The target is the peptidase C39 domain-containing protein of a BD1-7 clade bacterium, possibly a single domain of it.

Target sequence: MKFNENIAGVLSPTLKEMVLARGGLKSYITRAESLGVTHCDFSAIRKADYIEVRFVACGVAVPGHYCLVLGPQGRVVSKETVFPSA

Starting nanobody, numbered sequentially along the chain: QVQLQESGGGSVQPGGSLTLSCAASGYPVSKLNTGWFRQAPGKENEGVAAILARGGRKTYADSVKGRFTISRDNAKDTVYLRMNSLKPEDTAIYYCASNIDDEDYEDDDFYWGQGTQVTVSS

Predicted complex (target, then binder):
């Protein structure tokens, strides 16, 4: 899987690696690859008191997403996985 | 559930060394992605170093490269951060955090320790 990254200035290299290694994200990516997806958008946006991290499969009819919201202390506030489908 | 306990913090003079330990329980450390993070007063949480479960790949912040070394002992379920050439700027509460590196695992959260204080001052 190749990532189109838009995360500069929001995710540190350490936090990026921990996010990329999450089991739930690997499940989303595996489903996308089974559908022939080769690229995924990887974005992070700083809001007032949290960071939104989002992954979206490219080139599939229903891309779904993997979304992770991190609070001020680095804890997961919420997580959402919507698997892609053809 | 994964539980993490940090130890090894303390006070040292500039140029000194400390080794931090992160003892994991509730899941094998060999299957955890584990990172060290630090929080100084008035600053954002900073990622310091991480070691991945698969392949053991290590990542460091630019501010600590060449001075800090992360390592893992799977037999002791412990991750270490060896800190050399310590500077006053390294003063912070250090936390370890882990996530489970298993695609089929339902628990997809970050687990955090309580933190250990490192103080570098003359």
């Amino acid at each position: 899987m190749k990532f189109n990254e838009n995360i500069a200035g929001v995710l540190s290299p350490t936090l990026k690696e921990m996010v990329l290694a999450r089991g739930g994200l690997k499940s989303y990516i595996t489903r996308a690859e089974s559908l022939g997806v080769t690229h995924c958008d990887f974005s992070a946006i700083r809001k007032a008191d949290y960071i939104e991290v989002r992954f979206v499969a490219c080139g599939v009819a229903v891309p779904g997403h993997y979304c992770l919201v991190l609070g001020p202390q680095g804890r997961v506030v919420s997580k959402e996985t919507v698997f892609p489908s053809a | 559930q994964v539980q993490l306990q940090e130890s090894g913090g303390g006070s040292v003079q500039p140029g000194g060394s400390l080794t931090l330990s992160c003892a994991a329980s509730g899941y094998p450390v060999s299957k955890l992605n584990t990172g060290w993070f630090r929080q100084a007063p008035g600053k954002e949480n900073e990622g310091v170093a991480a070691i991945l479960a698969r392949g053991g790949r290590k990542t460091y912040a630019d501010s600590v490269k060449g001075r800090f070394t992360i390592s893992r002992d799977n037999a002791k379920d412990t991750v270490y951060l060896r800190m050399n050439s310590l500077k006053p700027e390294d003063t912070a509460i250090y936390y370890c955090a882990s996530n489970i590196d298993d695609e089929d695992y339902e628990d997809d959260d970050f687990y955090w320790g309580q933190g250990t204080q490192v103080t570098v001052s003359s």

All structures and changes in binding described here come from computation rather than experiment.

The first variant is Asn33Ile+Lys58Thr. In CDR1, Asn33 rests on target Ala21 and hydrogen-bonds to its backbone, while Lys58 in CDR2 has no lasting contact. With this pair included, the binder is predicted to outbind the starting design. Ile33 lies against target Glu17, Met18 and Ala21, and Thr58 stays out of contact. Wider nonpolar coverage of this helix is the likely benefit, although neither substitution is tested alone. The variant becomes the parent sequence, the best design so far and the base for further substitutions.

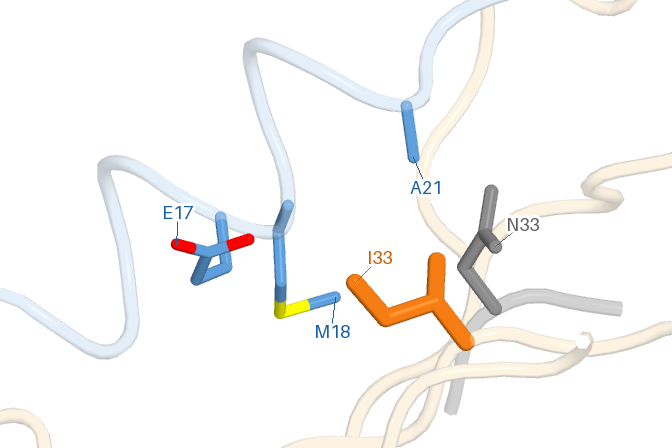
Asn33Ile beside target Glu17, Met18 and Ala21, with the old side chain gray, the new one orange and target residues blue. The close-ups each come from a single predicted structure, whose polar contacts are dashed; the text follows the consensus of the predictions, so the two can differ.

Asp101Thr alters a CDR3 residue that touches target Ala21 and forms a salt bridge with target Lys26. This substitution improves predicted affinity and is carried forward. Thr101 hydrogen-bonds to Lys26 through its backbone instead. The salt bridge may be worth little because charged groups pay to shed water, and a β-branched residue may also steady the loop.

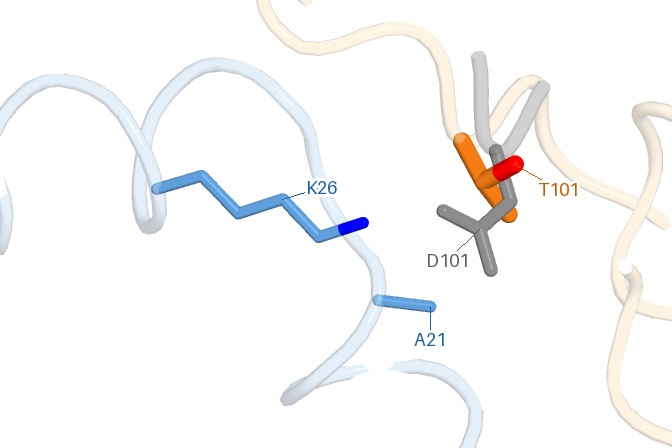
Asp101Thr with target Ala21 and Lys26.

In Gly35Asp+Asp102Glu, Gly35 of CDR1 lies just within reach of target Thr14 and Met18, and Asp102 of CDR3 grazes target Gly23. Set against the parent sequence, the variant's computed binding is far inferior. No reliable complex emerges. A plausible cause is that Asp35 forces a charge into a tight, largely nonpolar space, though Glu102 may contribute.

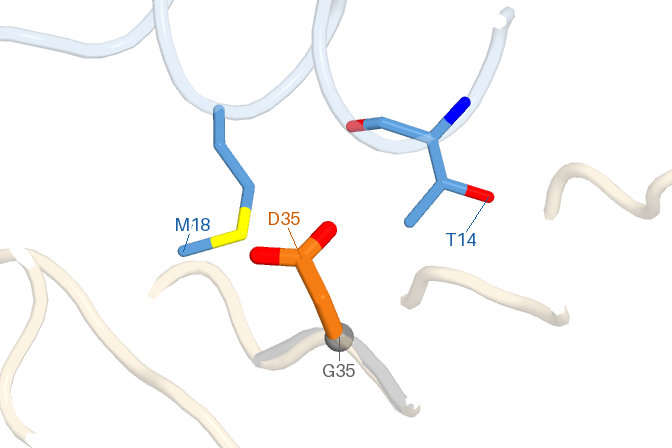
Gly35Asp laid onto the parent's pose, with target Thr14 and Met18.

Asp102Glu+Tyr105Gly changes two peripheral CDR3 residues: Asp102 brushes target Gly23, and Tyr105 brushes Gly23 and Gly24. The variant behaves as a compromised binder in the prediction. Glu102 holds no steady contact, and Gly105 only skims Gly23. These contacts do not explain the loss, which might come from glycine loosening the loop.

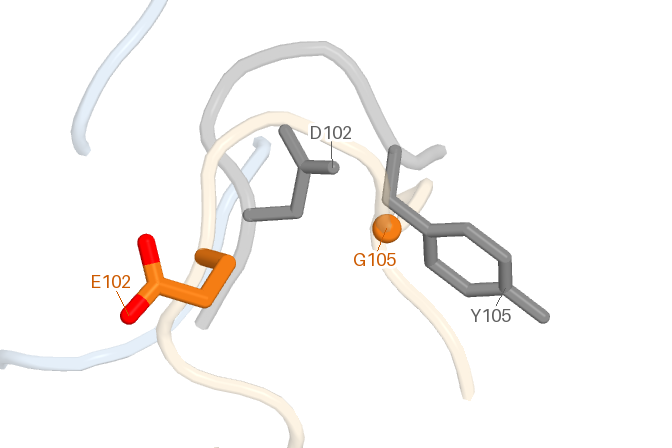
Tyr105Gly and Asp102Glu, with no target residue near enough to be drawn.

Ile33Leu+Arg57Gln+Ile100Thr+Thr101Gln spans all three CDRs. Ile33 covers target Glu17, Met18 and Ala21, and Arg57 pairs with the charge of Glu17. Ile100 lightly touches target Ala21 and Gly23, and Thr101 has its backbone bond to Lys26. In this variant, the binder's predicted hold on the target is much weaker. The complex cannot be modelled with confidence, so any of the four substitutions could be responsible.

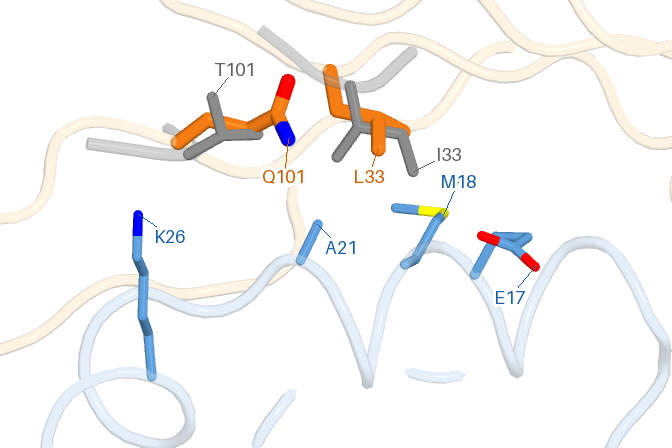
Ile33Leu and Thr101Gln with target Glu17, Met18, Ala21 and Lys26.

Ile33Asn+Leu52Ile+Thr58Ile+Thr101Asp restores two starting residues and changes two in CDR2. Ile33 and Thr101 make the contacts just described, Leu52 grazes target Glu17, and Thr58 has no steady partner. The variant is predicted to perform worse than the parent sequence. Asn33 regains its bond to the target's Ala21 backbone and Asp101 its salt bridge to Lys26, while Ile52 meets Glu17 and Ala21 and Ile58 stays clear. Reversing the earlier gains probably costs more than these contacts return, especially as position 33 no longer covers target Met18.

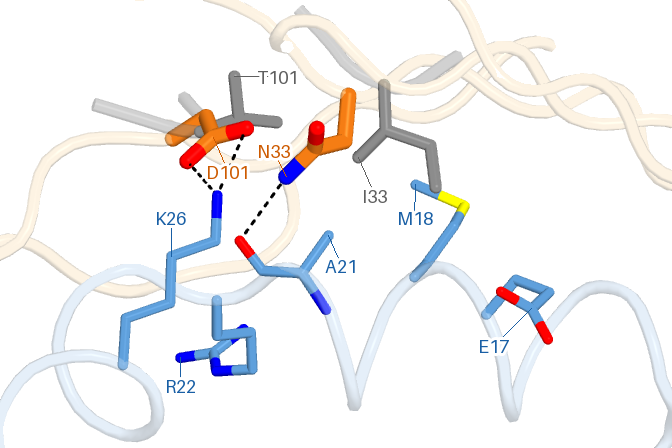
Ile33Asn and Thr101Asp with target Glu17, Met18, Ala21, Arg22 and Lys26.

Ala97Glu replaces a small residue at the base of CDR3 that sits against target Met18. As long as it is included, the binder is expected to fall far short of the parent sequence. No dependable binding pose is found. Glutamate is probably too large and too polar for a spot beside the methionine.

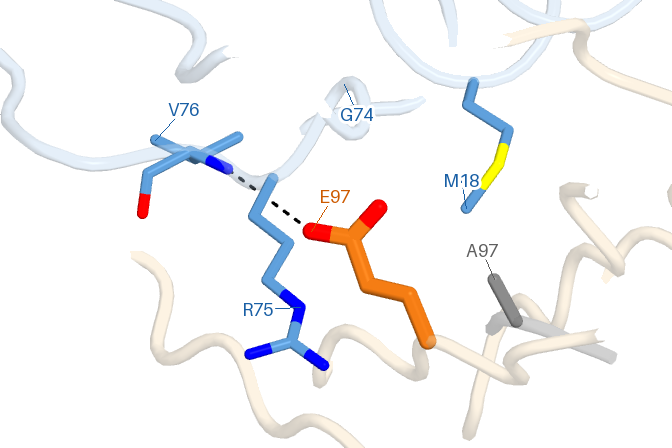
Ala97Glu with target Met18, Gly74, Arg75 and Val76.

Asp107Ser changes a heavily engaged CDR3 residue. Asp107 forms a salt bridge with target Arg22, lies against Lys79, and hydrogen-bonds to Tyr66 and the backbones of Gly23 and Gly24. The substitution greatly improves predicted affinity and joins the parent sequence. Ser107 makes only a backbone hydrogen bond to Arg22, but binder Asn45 gains a bond to the target's Gln73 backbone, and binder Asn99 one to the Ala21 backbone. The local contacts alone do not explain the gain. Removing one charge from a very acidic stretch may ease repulsion within the loop and let it settle better.

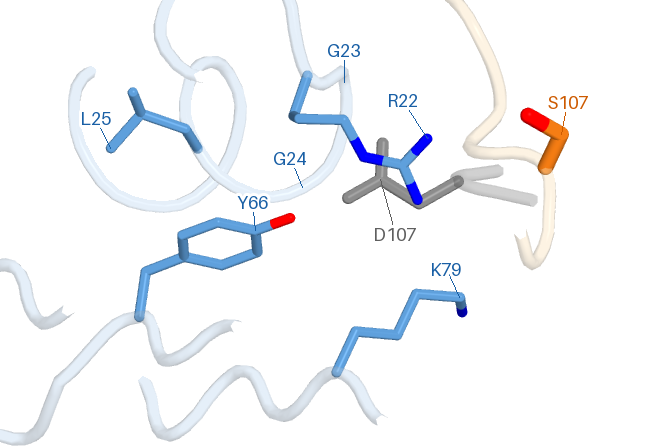
Asp107Ser with target Arg22, Gly23, Gly24, Leu25, Tyr66 and Lys79.

Ser107Phe revisits that position, where the serine's backbone bonds to target Arg22. Compared with the parent sequence, its modelled binding is far inferior. Phe107 finds no stable contact, and the new hydrogen bonds from binder Asn45 and Asn99 disappear. Losing the charge is evidently not enough: the position seems to need a residue that is also small or polar.

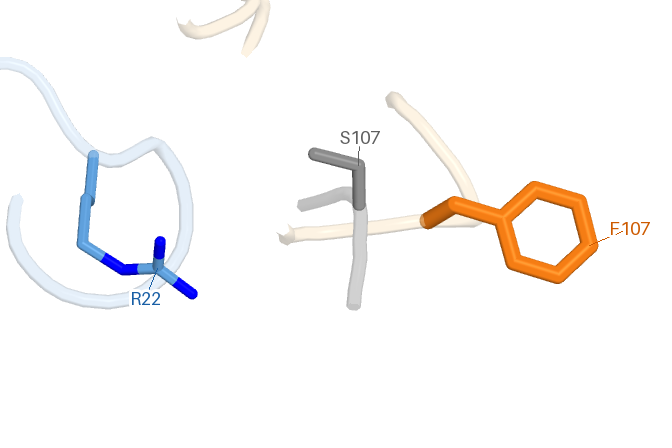
Ser107Phe with target Arg22.

Ile100Trp+Phe110Tyr enlarges two CDR3 residues. Ile100 has only a glancing contact with target Ala21, whereas Phe110 nestles among target Met18, Arg22 and Val76. The variant is predicted to be a severely compromised binder. It yields no trustworthy pose. The tyrosine hydroxyl may be unwelcome in this mostly nonpolar pocket, or the tryptophan may distort the loop.

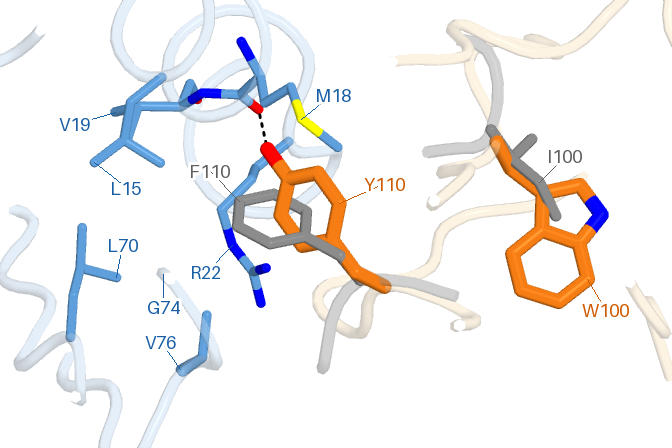
Phe110Tyr and Ile100Trp with target Leu15, Met18, Val19, Arg22, Leu70, Gly74 and Val76.

Tyr105Asp+Phe110Trp involves the same Phe110 pocket, along with Tyr105, which skims target Gly23. Here the binder's computed hold on the target is much weaker. Its placement is again uncertain. Tryptophan could overfill the pocket, while Asp105 adds charge to an already acidic loop, and the two effects cannot be separated.

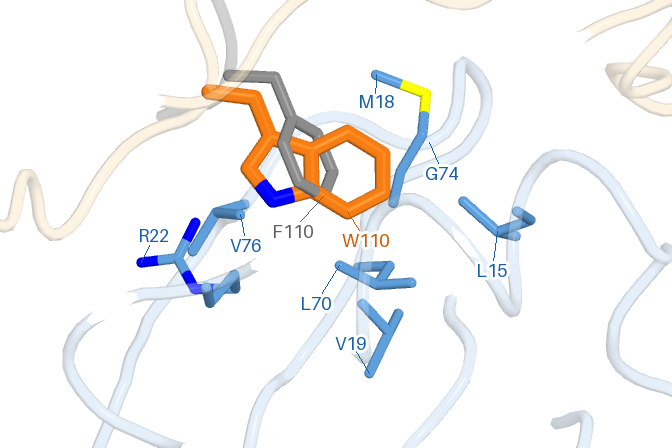
Phe110Trp with target Leu15, Met18, Val19, Arg22, Leu70, Gly74 and Val76.

In Thr59Leu+Asp109Trp, Thr59 of CDR2 lightly touches target Pro13, Thr14 and Glu17. Asp109 of CDR3 lies along a target strand, forming a salt bridge with Arg75 and a hydrogen bond to the Val76 backbone, while its own backbone bonds to target Arg22. The variant is predicted to perform far worse than the parent sequence. No convincing complex is obtained. Tryptophan cannot reproduce the carboxylate's interactions, which is a likely cause, though Leu59 may share in it.

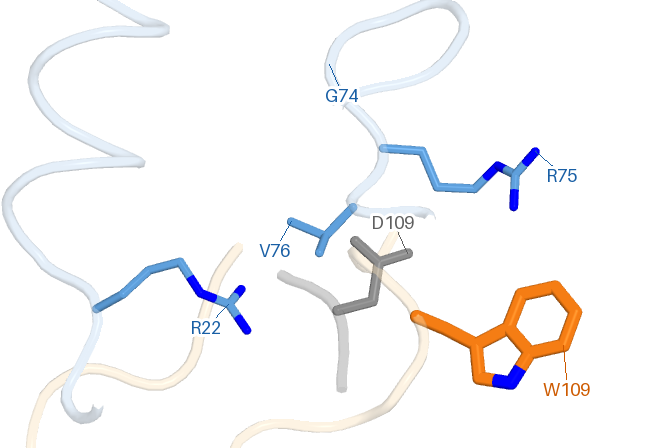
Asp109Trp with target Arg22, Gly74, Arg75 and Val76.

Leu52Thr+Arg57Ser+Asn99Asp+Thr101Val alters CDR2 and CDR3 together. Leu52 rests on target Glu17, which Arg57 now only grazes. Asn99 hydrogen-bonds to target Arg22 and the Ala21 backbone, and Thr101 bonds to Lys26 through its backbone. With these substitutions, the binder is expected to outbind the parent sequence, and all four are kept. Asp99 forms a salt bridge with Arg22 and Val101 leans on Lys26, while Thr52 barely reaches Glu17 and Ser57 has no steady contact. The new charge pair and the nonpolar contact are plausible sources of the gain, but neither is isolated.

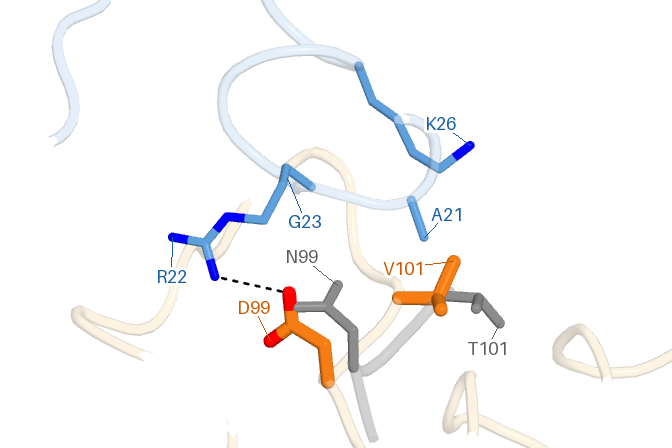
Asn99Asp and Thr101Val with target Ala21, Arg22, Gly23 and Lys26.

Ile100Leu+Tyr105Phe+Asp109Lys+Phe110Asn lies wholly in CDR3. Ile100 and Tyr105 brush target Ala21 and Gly23 respectively, Asp109 holds target Arg75 and Val76, and Phe110 sits among Met18, Arg22 and Val76. The combination sharply weakens predicted affinity. Leu100 remains marginal, Phe105 loses touch, and Lys109 only skims Arg22 and Val76. Asn110 bonds to the target backbone at Gly74 and Val76 but gives up Met18. Reversing the charge near Arg75 and removing the aromatic ring probably both hurt.

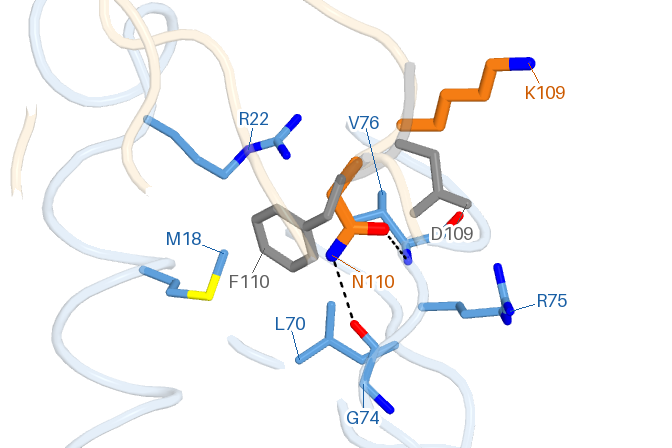
Phe110Asn and Asp109Lys with target Met18, Arg22, Leu70, Gly74, Arg75 and Val76.

Asp99Tyr+Ile100Leu+Asp102Ser+Phe110Val replaces the Asp99 that pairs with target Arg22, the Phe110 in the pocket by target Met18, and two residues that graze target Ala21 and Gly23. Against the parent sequence, its computed binding is far inferior. The prediction settles on no reliable pose. Tyrosine cannot form the salt bridge and valine would likely underfill the pocket, but the loss cannot be assigned to one substitution.

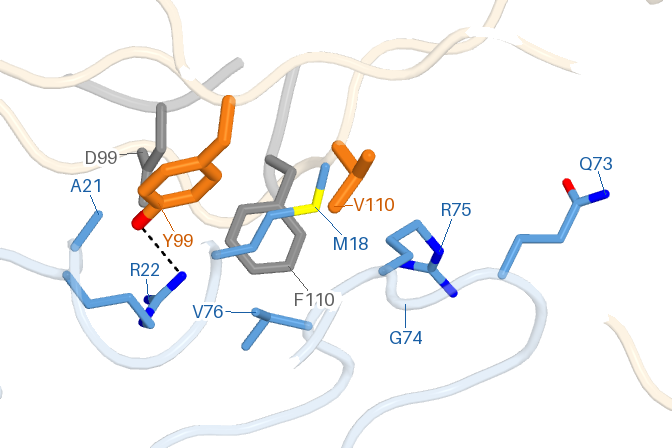
Phe110Val and Asp99Tyr with target Met18, Ala21, Arg22, Gln73, Gly74, Arg75 and Val76.

Asp109Tyr changes only the aspartate that pairs with target Arg75 and bonds to the Val76 backbone. The variant behaves as a much poorer binder in the model. Tyr109 merely brushes target Arg22 and Val76. Further along the loop, binder Val101 loses its packing against target Lys26, as does binder Glu103 against Ser27 and Thr30. Together with the tryptophan and lysine variants, this suggests that Asp109 anchors CDR3 as a whole.

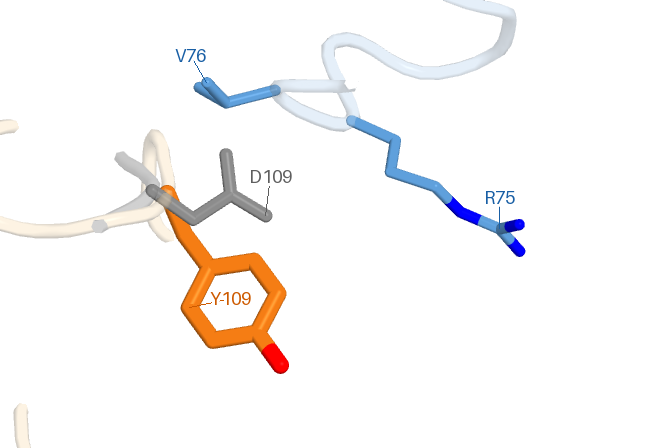
Asp109Tyr with target Arg75 and Val76.

The best design overall carries Asn33Ile+Leu52Thr+Arg57Ser+Lys58Thr+Asn99Asp+Asp101Val+Asp107Ser relative to the start. It is predicted to bind far better than the starting nanobody, and its interface is modelled with confidence.

Final sequence: QVQLQESGGGSVQPGGSLTLSCAASGYPVSKLITGWFRQAPGKENEGVAAITARGGSTTYADSVKGRFTISRDNAKDTVYLRMNSLKPEDTAIYYCASDIVDEDYESDDFYWGQGTQVTVSS

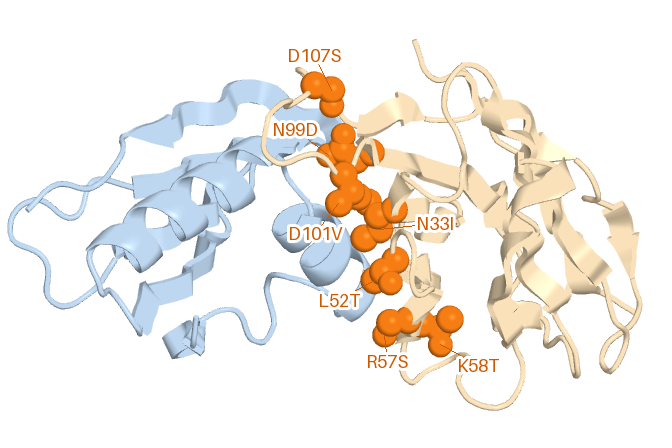
The final complex, with the target pale blue, the binder pale orange and side chains that differ from the start as orange spheres.

The predictions favor a binder that covers the target's Thr14 to Ala21 helix with nonpolar side chains. Binder Ile33, Phe37 and Phe110 all meet target Met18, and Phe110 also reaches Arg22 and Val76. Every variant replacing Phe110 fares much worse, though always with other substitutions present. Framework residues extend the interface, with Glu44 pairing with target Arg46 and Trp112 lying along Gln73 to Arg75.

The target's basic residues favor carboxylates in particular places: binder Asp99 at Arg22, Glu106 at Arg22 and Lys79, Asp108 at Lys79, and Asp109 at Arg75, the last having the most direct support. Acid is not favored everywhere, since the models prefer a neutral, β-branched residue at binder position 101 and a small, neutral serine at 107. They argue against bulk at 107, aromatic or positive residues at 109, and a large charged side chain near target Met18 at 97, with the same caution probably applying to charge at 35.